Single substitutions in a nanobody designed against the thioesterase YigI

Target, the medium/long-chain acyl-CoA thioesterase YigI from Flavobacteriia (possibly one domain): MTPEKKELIVASFNRSETLKFYNASLVECKTDFISIKIPKQQMMTRKHGMFNGAMIASLVDVSSGYAAVSHYDDDCYVVTVELKVNYLRPALGDYLLSKAYVIKGGKKISTIRTEIFTVDEKTSKETHVATSLVTMMRIK

Starting nanobody: QLQLVESGGGLVQAGGSMRLSCAASGSIISSLMGWHRQAPGKQRELVAAILLGGTKYDDSVKGRFTISRDNTKNTVYLQMNSLKVEDTAVYYCAREPSVFLPRIYWGQGTQVTVSS

Predicted starting complex, target first:
């Protein structure tokens, strides 16, 4: 990834009011790989302290979009065509951690595998809570 | 294209209350909606935000301001109670429909003036 492309992604990430709402952090930013952290906040959890499924799906969408953007060298703009999430385990850790991998980046269509973990801050143990397959389309 | 129209601003005495409204020309259900304010000579700052029923507030307004939405009217509200002179600003409604769209939509702003 060029320094210029990384600056574009970081600037876009930092401007987003949605990502500020989540207190999101960009953990890793490489060509074809994006990792984002979201700490637990009461407003986005179920009554038993689990991250709710809508929050997990939102993180899948955001992480997959930045992964698709990272595939291209120029300033680009993507939309989500399809997103499928399978929820594997209760999301009980202290923060969510996404790992989004570009499986295939075509001229317009990208296929992304995005895995979601909860992380226990005391032990650093990752629990795999969701797996997803996402189709992104470049429109600029 | 989405339009946002703020209303409800004006002059109010310190300790008073005021309700701002933001009418959107289209659906706001899945969008992050927010109120920002800009005092003279200062940068625009977030006051309150709402997304999927979750809310967030700047520390200076917690307990005094409440953001809410009516999805059937595509309208967002800011109830402002116990107003202080330092709350004087132009208040802007904001909408971010998607992180990957390079645009936050802004209303024109409505002036709120709190007199001592």
């Amino acid at each position: 990834m060029t320094p210029e492309k990384k600056e574009l992604i970081v600037a876009s990430f930092n401007r987003s009011e949605t990502l500020k709402f989540y207190n999101a952090s960009l953990v890793e930013c490489k060509t074809d790989f994006i990792s984002i952290k979201i700490p637990k906040q009461q407003m986005m959890t179920r009554k038993h302290g689990m991250f709710n499924g809508a929050m997990i799906a939102s993180l899948v969408d955001v992480s997959s979009g930045y992964a698709a953007v990272s595939h291209y060298d120029d300033d680009c703009y993507v939309v989500t065509v399809e997103l499928k999430v399978n929820y594997l385990r209760p999301a009980l850790g202290d923060y969510l951690l996404s790992k989004a991998y570009v499986i295939k980046g075509g001229k317009k269509i990208s296929t992304i595998r995005t895995e979601i973990f909860t992380v226990d801050e005391k032990t650093s143990k990752e629990t795999h809570v969701a797996t997803s397959l996402v189709t992104m389309m470049r429109i600029k | 294209q989405l339009q946002l129209v703020e209303s409800g601003g004006g002059l109010v005495q310190a300790g008073g209350s005021m309700r701002l409204s933001c009418a959107a020309s289209g659906s706001i259900i899945s969008s992050l909606m927010g109120w920002h304010r800009q005092a003279p000579g200062k940068q625009r700052e977030l006051v309150a935000a709402i997304l999927l029923g979750g809310t967030k507030y700047d520390d200076s307004v917690k307990g005094r301001f409440t953001i809410s939405r009516d999805n059937t009217k595509n309208t967002v509200y800011l109830q402002m109670n116990s107003l202080k002179v330092e709350d004087t600003a132009v208040y802007y409604c904001a909408r971010e429909p998607s992180v990957f769209l390079p645009r936050i939509y802004w209303g024109q702003g409505t002036q709120v003036t709190v007199s001592s």

Residues were numbered sequentially along each chain, not by an antibody scheme. The site had two main regions. Around target F21, the nanobody placed L32 from CDR1 and A49, L51 and K56 from CDR2, while its E96, in CDR3, hydrogen-bonded to nearby target S16, E17 and T18. Further along CDR3, V99, F100, L101 and P102 covered a helix and strand carrying target D61, V62, G65, Y66, Y77 and V78. All structures and binding effects described here, however plausible, were computed and not measured. Each candidate was made from, and compared with, the best design so far, called the working design.

1. L51V, in CDR2, was predicted to be harmless but brought no gain, and leucine was kept. Leucine lay against target F21 and Y22, whereas the shorter valine reached only F21. Binder K56 also lost contacts, while the binder's G53 backbone gained a hydrogen bond to target N52 and binder P102 met target R15 and S16. These changes may have offset one another.

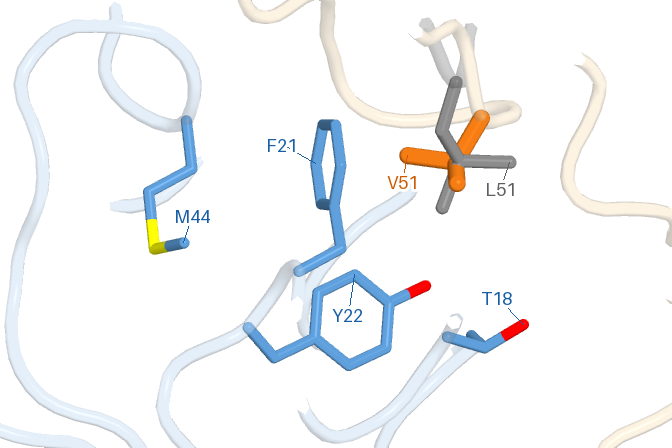
L51V is shown beside target F21 and Y22, with the old side chain gray, the new one orange and target residues blue. Each close-up shows one of several predicted models, with close polar atoms joined by dashes; the discussion ignores those that don't recur across predictions.

2. T55L, in CDR2, was disfavored by the calculation and dropped. Threonine had only grazed target F21 and M43, so it had little direct contact to lose. The leucine variant could not be placed reliably on the target, leaving the cause unclear.

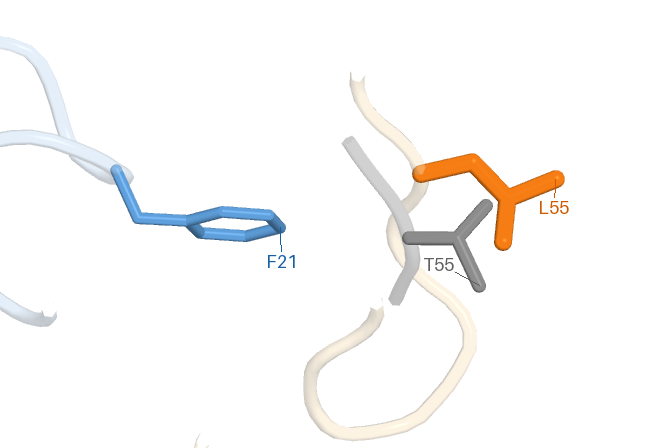
T55L is shown with target F21.

3. K56Y, in CDR2, was predicted to weaken binding greatly, and lysine stayed. Lysine had hydrogen-bonded to target N23 and the backbone of target K20 and F21, while resting against target F21 and M43. The variant gave no dependable pose. A flexible chain ending in an ammonium group can serve several acceptors at once, which a rigid phenol probably could not reproduce.

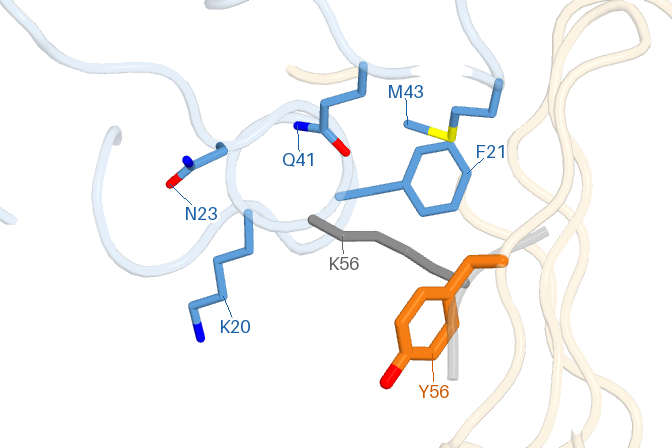
K56Y is shown among target K20, F21, N23, Q41 and M43.

4. For E96H, in CDR3, the predicted effect was negative, so glutamate was retained. It had formed hydrogen bonds with target S16 and T18 and with the backbone of target E17 and T18. Carboxylates suit such clusters of hydroxyl and amide donors. Histidine presumably could not satisfy them together, although its complex was too uncertain to inspect.

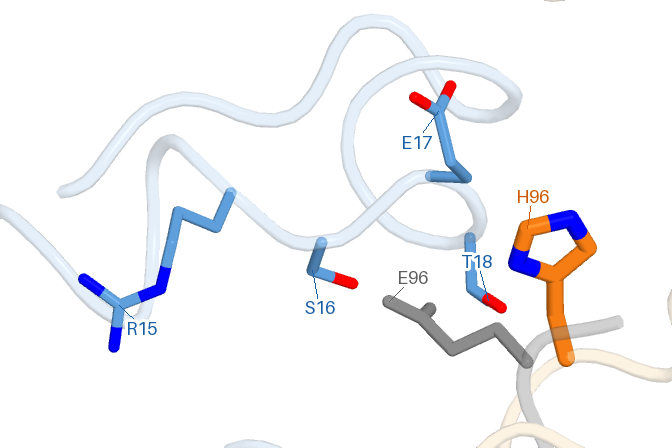
E96H is shown with target S16, E17 and T18.

5. F100P, in CDR3, was predicted to strengthen binding and entered the working design. Phenylalanine had covered target D61, V62, G65, Y66 and V78; proline instead met target D61, V79 and M136. The neighboring binder L101 gained packing against target Y66 and V69 and a backbone hydrogen bond to target Y77, although binder K56 and V99 lost some contacts. Proline restricts the backbone, so the benefit may have come from reseating the loop.

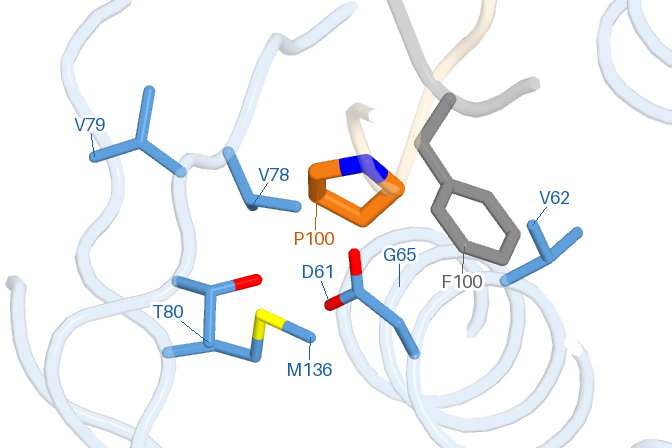
F100P is shown near target D61, V79 and M136, with the old binder laid onto the new pose.

6. R103E, in CDR3, was strongly disfavored by the calculation and discarded. Arginine had rested on target Y77, and no trustworthy pose emerged with glutamate. An aromatic face generally suits a guanidinium group better than a carboxylate, which might account for part of the penalty for reversing the charge.

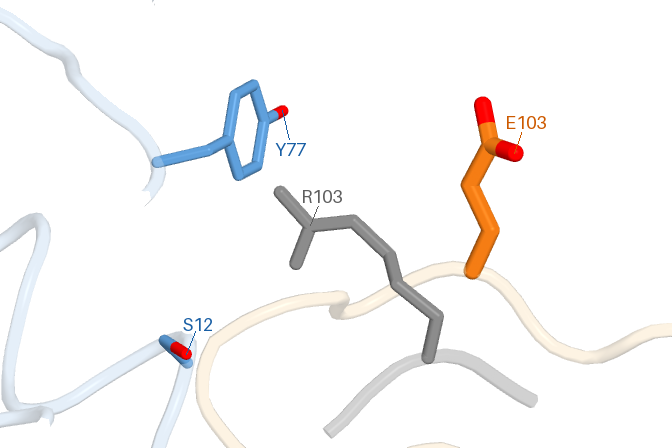
R103E is shown with target S12 and Y77.

7. P100R was predicted to destabilize the complex, and proline remained. Arginine touched target G65 and hydrogen-bonded to the target V78 backbone, replacing proline's contacts with target D61, V79 and M136. Binder V99 gained packing, but binder L101 lost the contacts with target Y66, V69 and Y77 that had arrived with proline. The new interactions apparently did not repay that loss.

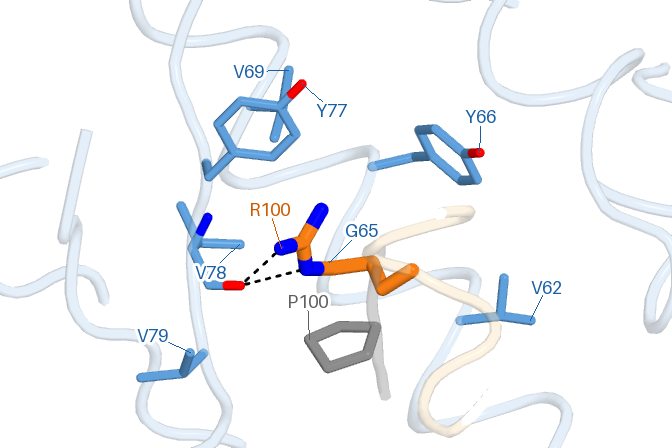
P100R is shown with target G65, Y66, Y77 and V78.

8. I104N, late in CDR3, was predicted to be harmful and was not kept. Isoleucine had leaned on target E17, whereas asparagine found no lasting partner. The pose shifted: binder S98 gained a hydrogen bond to target D61, but binder K56 lost those to target F21 and N23. The nonpolar side chain may therefore have helped hold the nanobody in position.

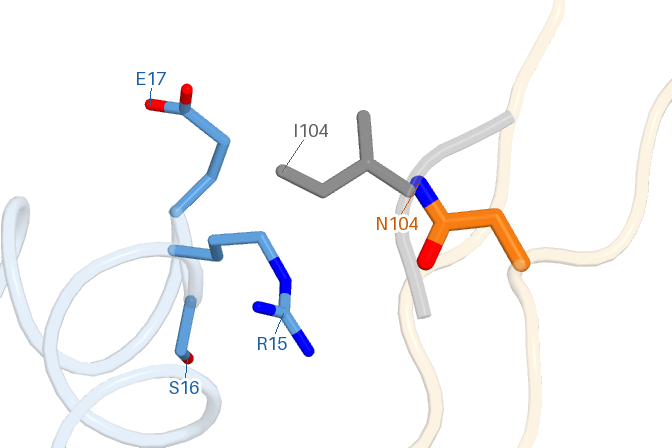
I104N is shown beside target R15, S16 and E17.

9. The predicted effect of I104R was negative, leaving isoleucine in place. Arginine preserved the packing against target E17, added a salt bridge to it and hydrogen-bonded to the target R15 backbone. However, binder K56 lost its bond to target N23, and binder P100 left target D61 and V79. Surface salt bridges often yield little once desolvation is paid for, and the losses elsewhere may have dominated.

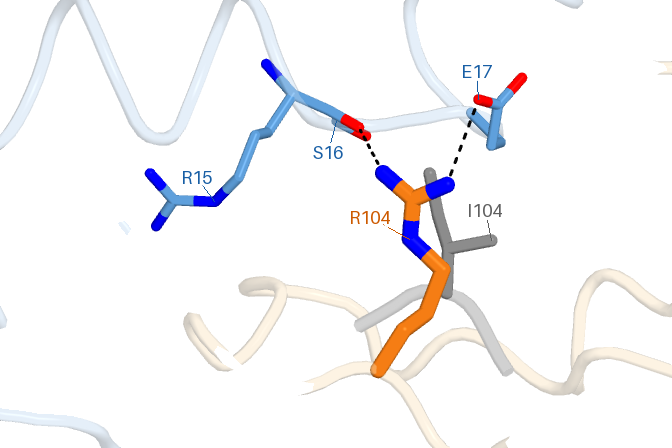
I104R is shown with target R15, S16 and E17.

10. G54M, in CDR2, was favored by the calculation and carried forward. Glycine had scarcely reached target F21 and M43, while methionine settled against both and extended to target M44 and M55. Binder L52 also gained contact with target A54, although binder L101 lost its backbone bond to target Y77. A flexible, nonpolar side chain plausibly buried a hydrophobic patch that glycine had left open.

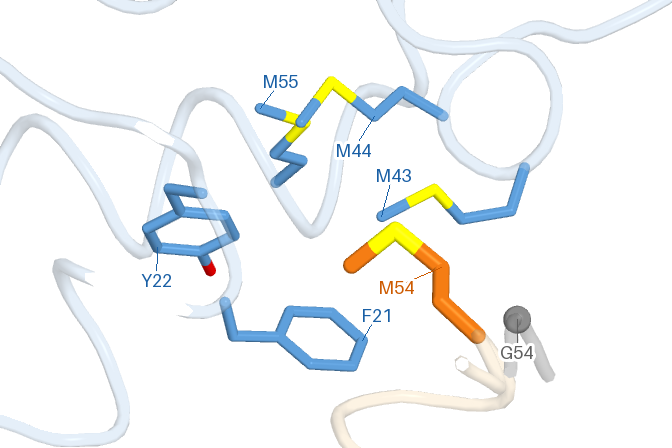
G54M is shown among target F21, M43, M44 and M55.

11. P102G, in CDR3, was predicted to destabilize the complex severely and was set aside. Proline had lain against target S12 and S16, whereas glycine merely brushed target Y77. Hydrogen bonds from binder E96 to target T18 and from binder K56 to target Q41 also disappeared. Removing the ring probably cost both packing and loop rigidity.

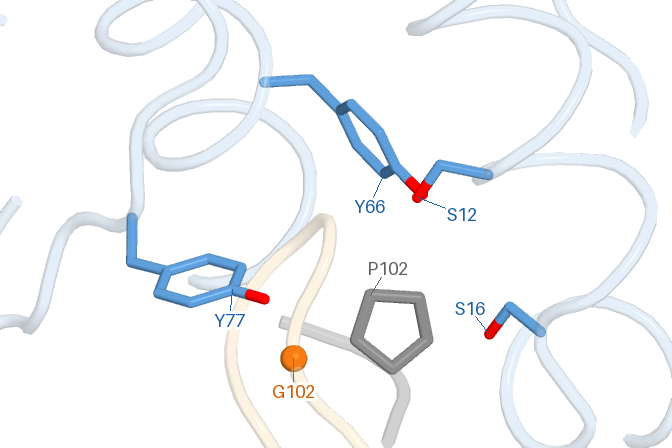
P102G is shown with target S12, S16, Y66 and Y77.

12. L101I, in CDR3, was predicted to be neutral, and leucine stayed. In the working design leucine rested on target Y77; isoleucine also reached target G65, Y66, V69 and V78. The contacts did not explain why this broader footprint brought no advantage.

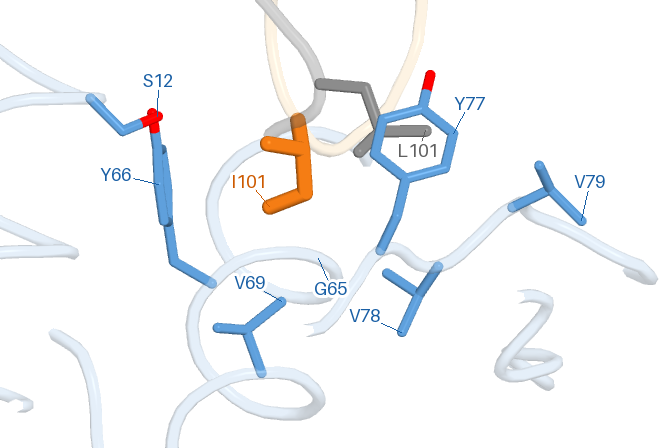
L101I is shown among target G65, Y66, V69, Y77 and V78.

13. L101S was predicted to be very harmful and was rejected. Serine gave up the packing against target Y77 and made no persistent contact of its own. Losses extended to CDR2, where M54 parted from target M55 and binder K56 lost its bonds to target N23 and Q41. Together with the isoleucine result, this suggested a need for a nonpolar side chain here.

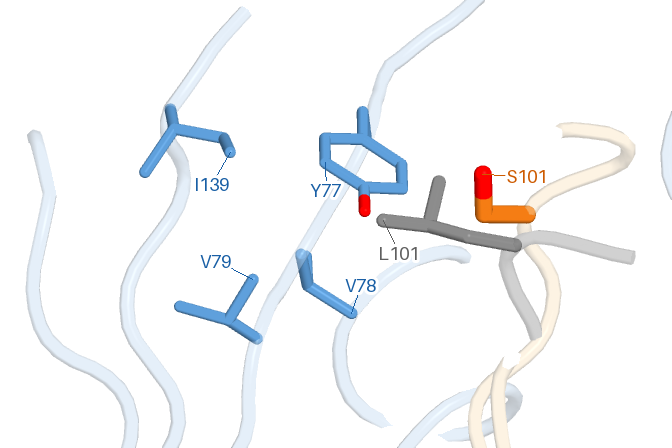
L101S is shown beside target Y77, V78 and V79.

14. V99H, in CDR3, left predicted binding about unchanged and was not adopted. Valine had made only glancing contact with target D61, while histidine lay against target Y77 and hydrogen-bonded to it. Binder P100 exchanged target G65 for target D61. The new bond may only have compensated for removing water from the polar ring.

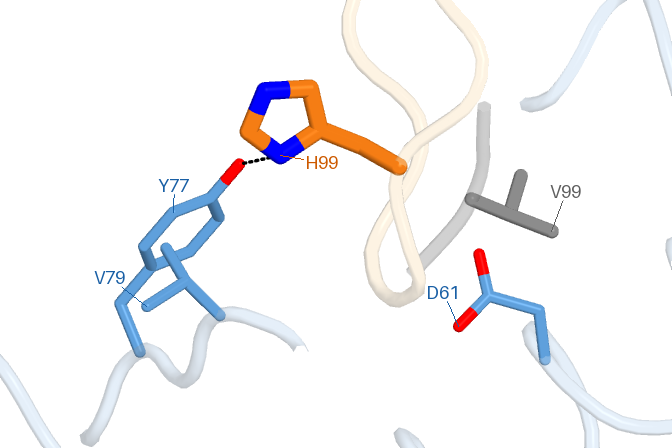
V99H is shown near target D61, Y77 and V79, with the old binder superimposed on the new pose.

15. P100H was predicted to stabilize the complex and joined G54M in the working design. Proline had by then been touching target G65 and V78. Histidine kept both, added target V62 and Y66, and hydrogen-bonded to the target D61 backbone. Binder V99 gained target T18 and L19, while binder L101 eased away from target Y77. The imidazole seemed to combine packing like that of the original phenylalanine with a polar bond unavailable to a phenyl ring.

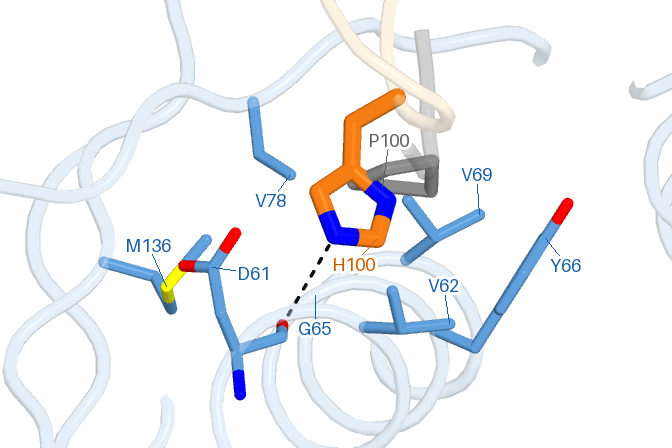
P100H is shown among target D61, V62, G65, Y66 and V78.

16. For H100W, the predicted effect was strongly negative, and histidine was retained. Tryptophan covered much the same surface, target D61, V62, G65, Y66 and V78, but lacked the hydrogen bond to the D61 backbone. Since proline had also lacked that bond, the bulk of the indole may have added to the penalty.

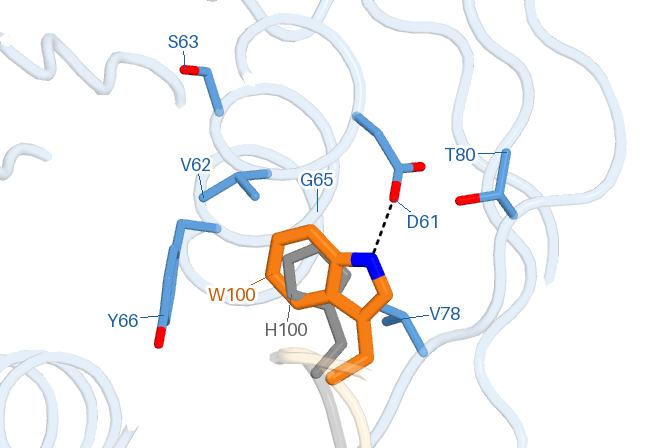
H100W is shown with target D61, V62, G65, Y66 and V78.

17. L101P was predicted to be helpful and was taken into the working design. Leucine at this stage only skimmed target Y77, V78 and I139, whereas proline sat against target Y66, V69 and Y77. Binder S98 and H100 gained hydrogen bonds to target D61, and binder V99 moved from target T18, L19 and V62 to target Y77. Proline probably supplied the nonpolar surface that serine had lacked while holding the loop in a suitable shape.

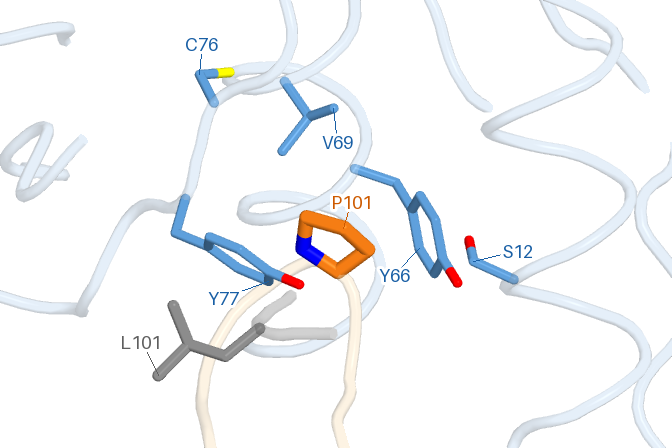
L101P is shown near target Y66, V69 and Y77, with the old binder laid onto the new pose.

18. I50V, in CDR2, was neither favored nor disfavored by the calculation, so isoleucine stayed. Both side chains made only marginal contact with target F21, consistent with little effect from removing a methyl group. Binder H100 gained a hydrogen bond to the target D61 backbone without evident benefit.

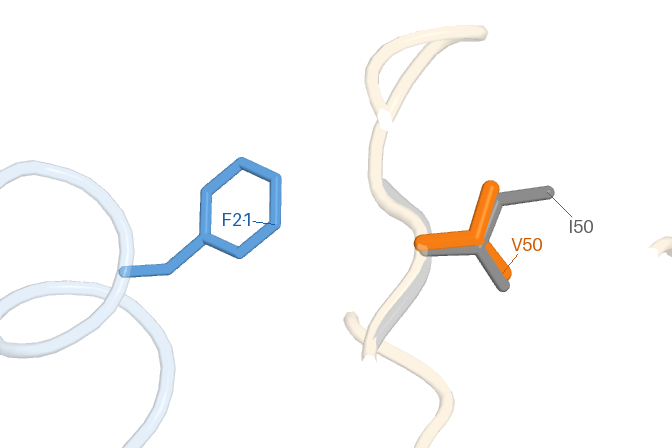
I50V is shown with target F21.

The best design overall carried G54M, F100H (reached through proline) and L101P. It was strongly favored over the starting nanobody by the calculation, and its interface was predicted with confidence.

Final nanobody: QLQLVESGGGLVQAGGSMRLSCAASGSIISSLMGWHRQAPGKQRELVAAILLGMTKYDDSVKGRFTISRDNTKNTVYLQMNSLKVEDTAVYYCAREPSVHPPRIYWGQGTQVTVSS

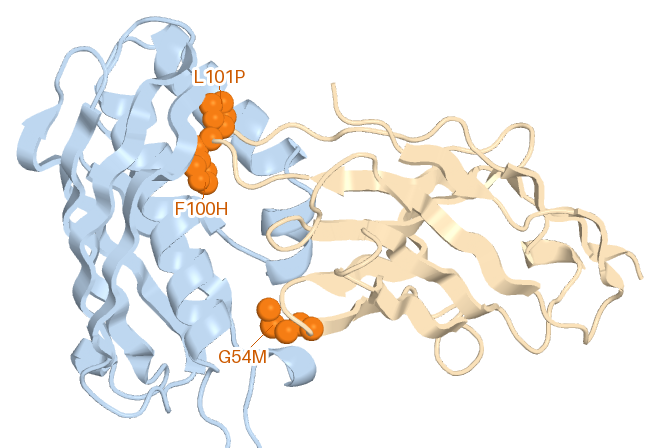
The whole final complex is shown with the target pale blue, the binder pale orange and the side chains that differ from the start as orange spheres.

Around target F21, the predictions favored nonpolar cover from binder L32, A49 and L51, extended by M54 onto target M43, M44 and M55. Beside this patch they favored two polar anchors: binder K56, donating hydrogen bonds to the target backbone and to target N23 and Q41, and binder E96, accepting them from target S16 to T18. Against target E17, isoleucine at binder position 104 was preferred even to a salt-bridging arginine.

Over the helix and strand, the predictions favored a compact, probably stiff CDR3, with histidine at 100 bonding to target D61, a nonpolar residue at 101 (best of those tried, proline) against target Y66, V69 and Y77, and proline at 102. They disfavored aromatic replacements for the binder's polar anchors, leucine at 55, arginine or tryptophan at 100, serine at 101, glycine at 102, glutamate at 103 and asparagine at 104. Added contacts alone were a poor guide to predicted binding, and each substitution had to be judged alongside its effects on the rest of the interface.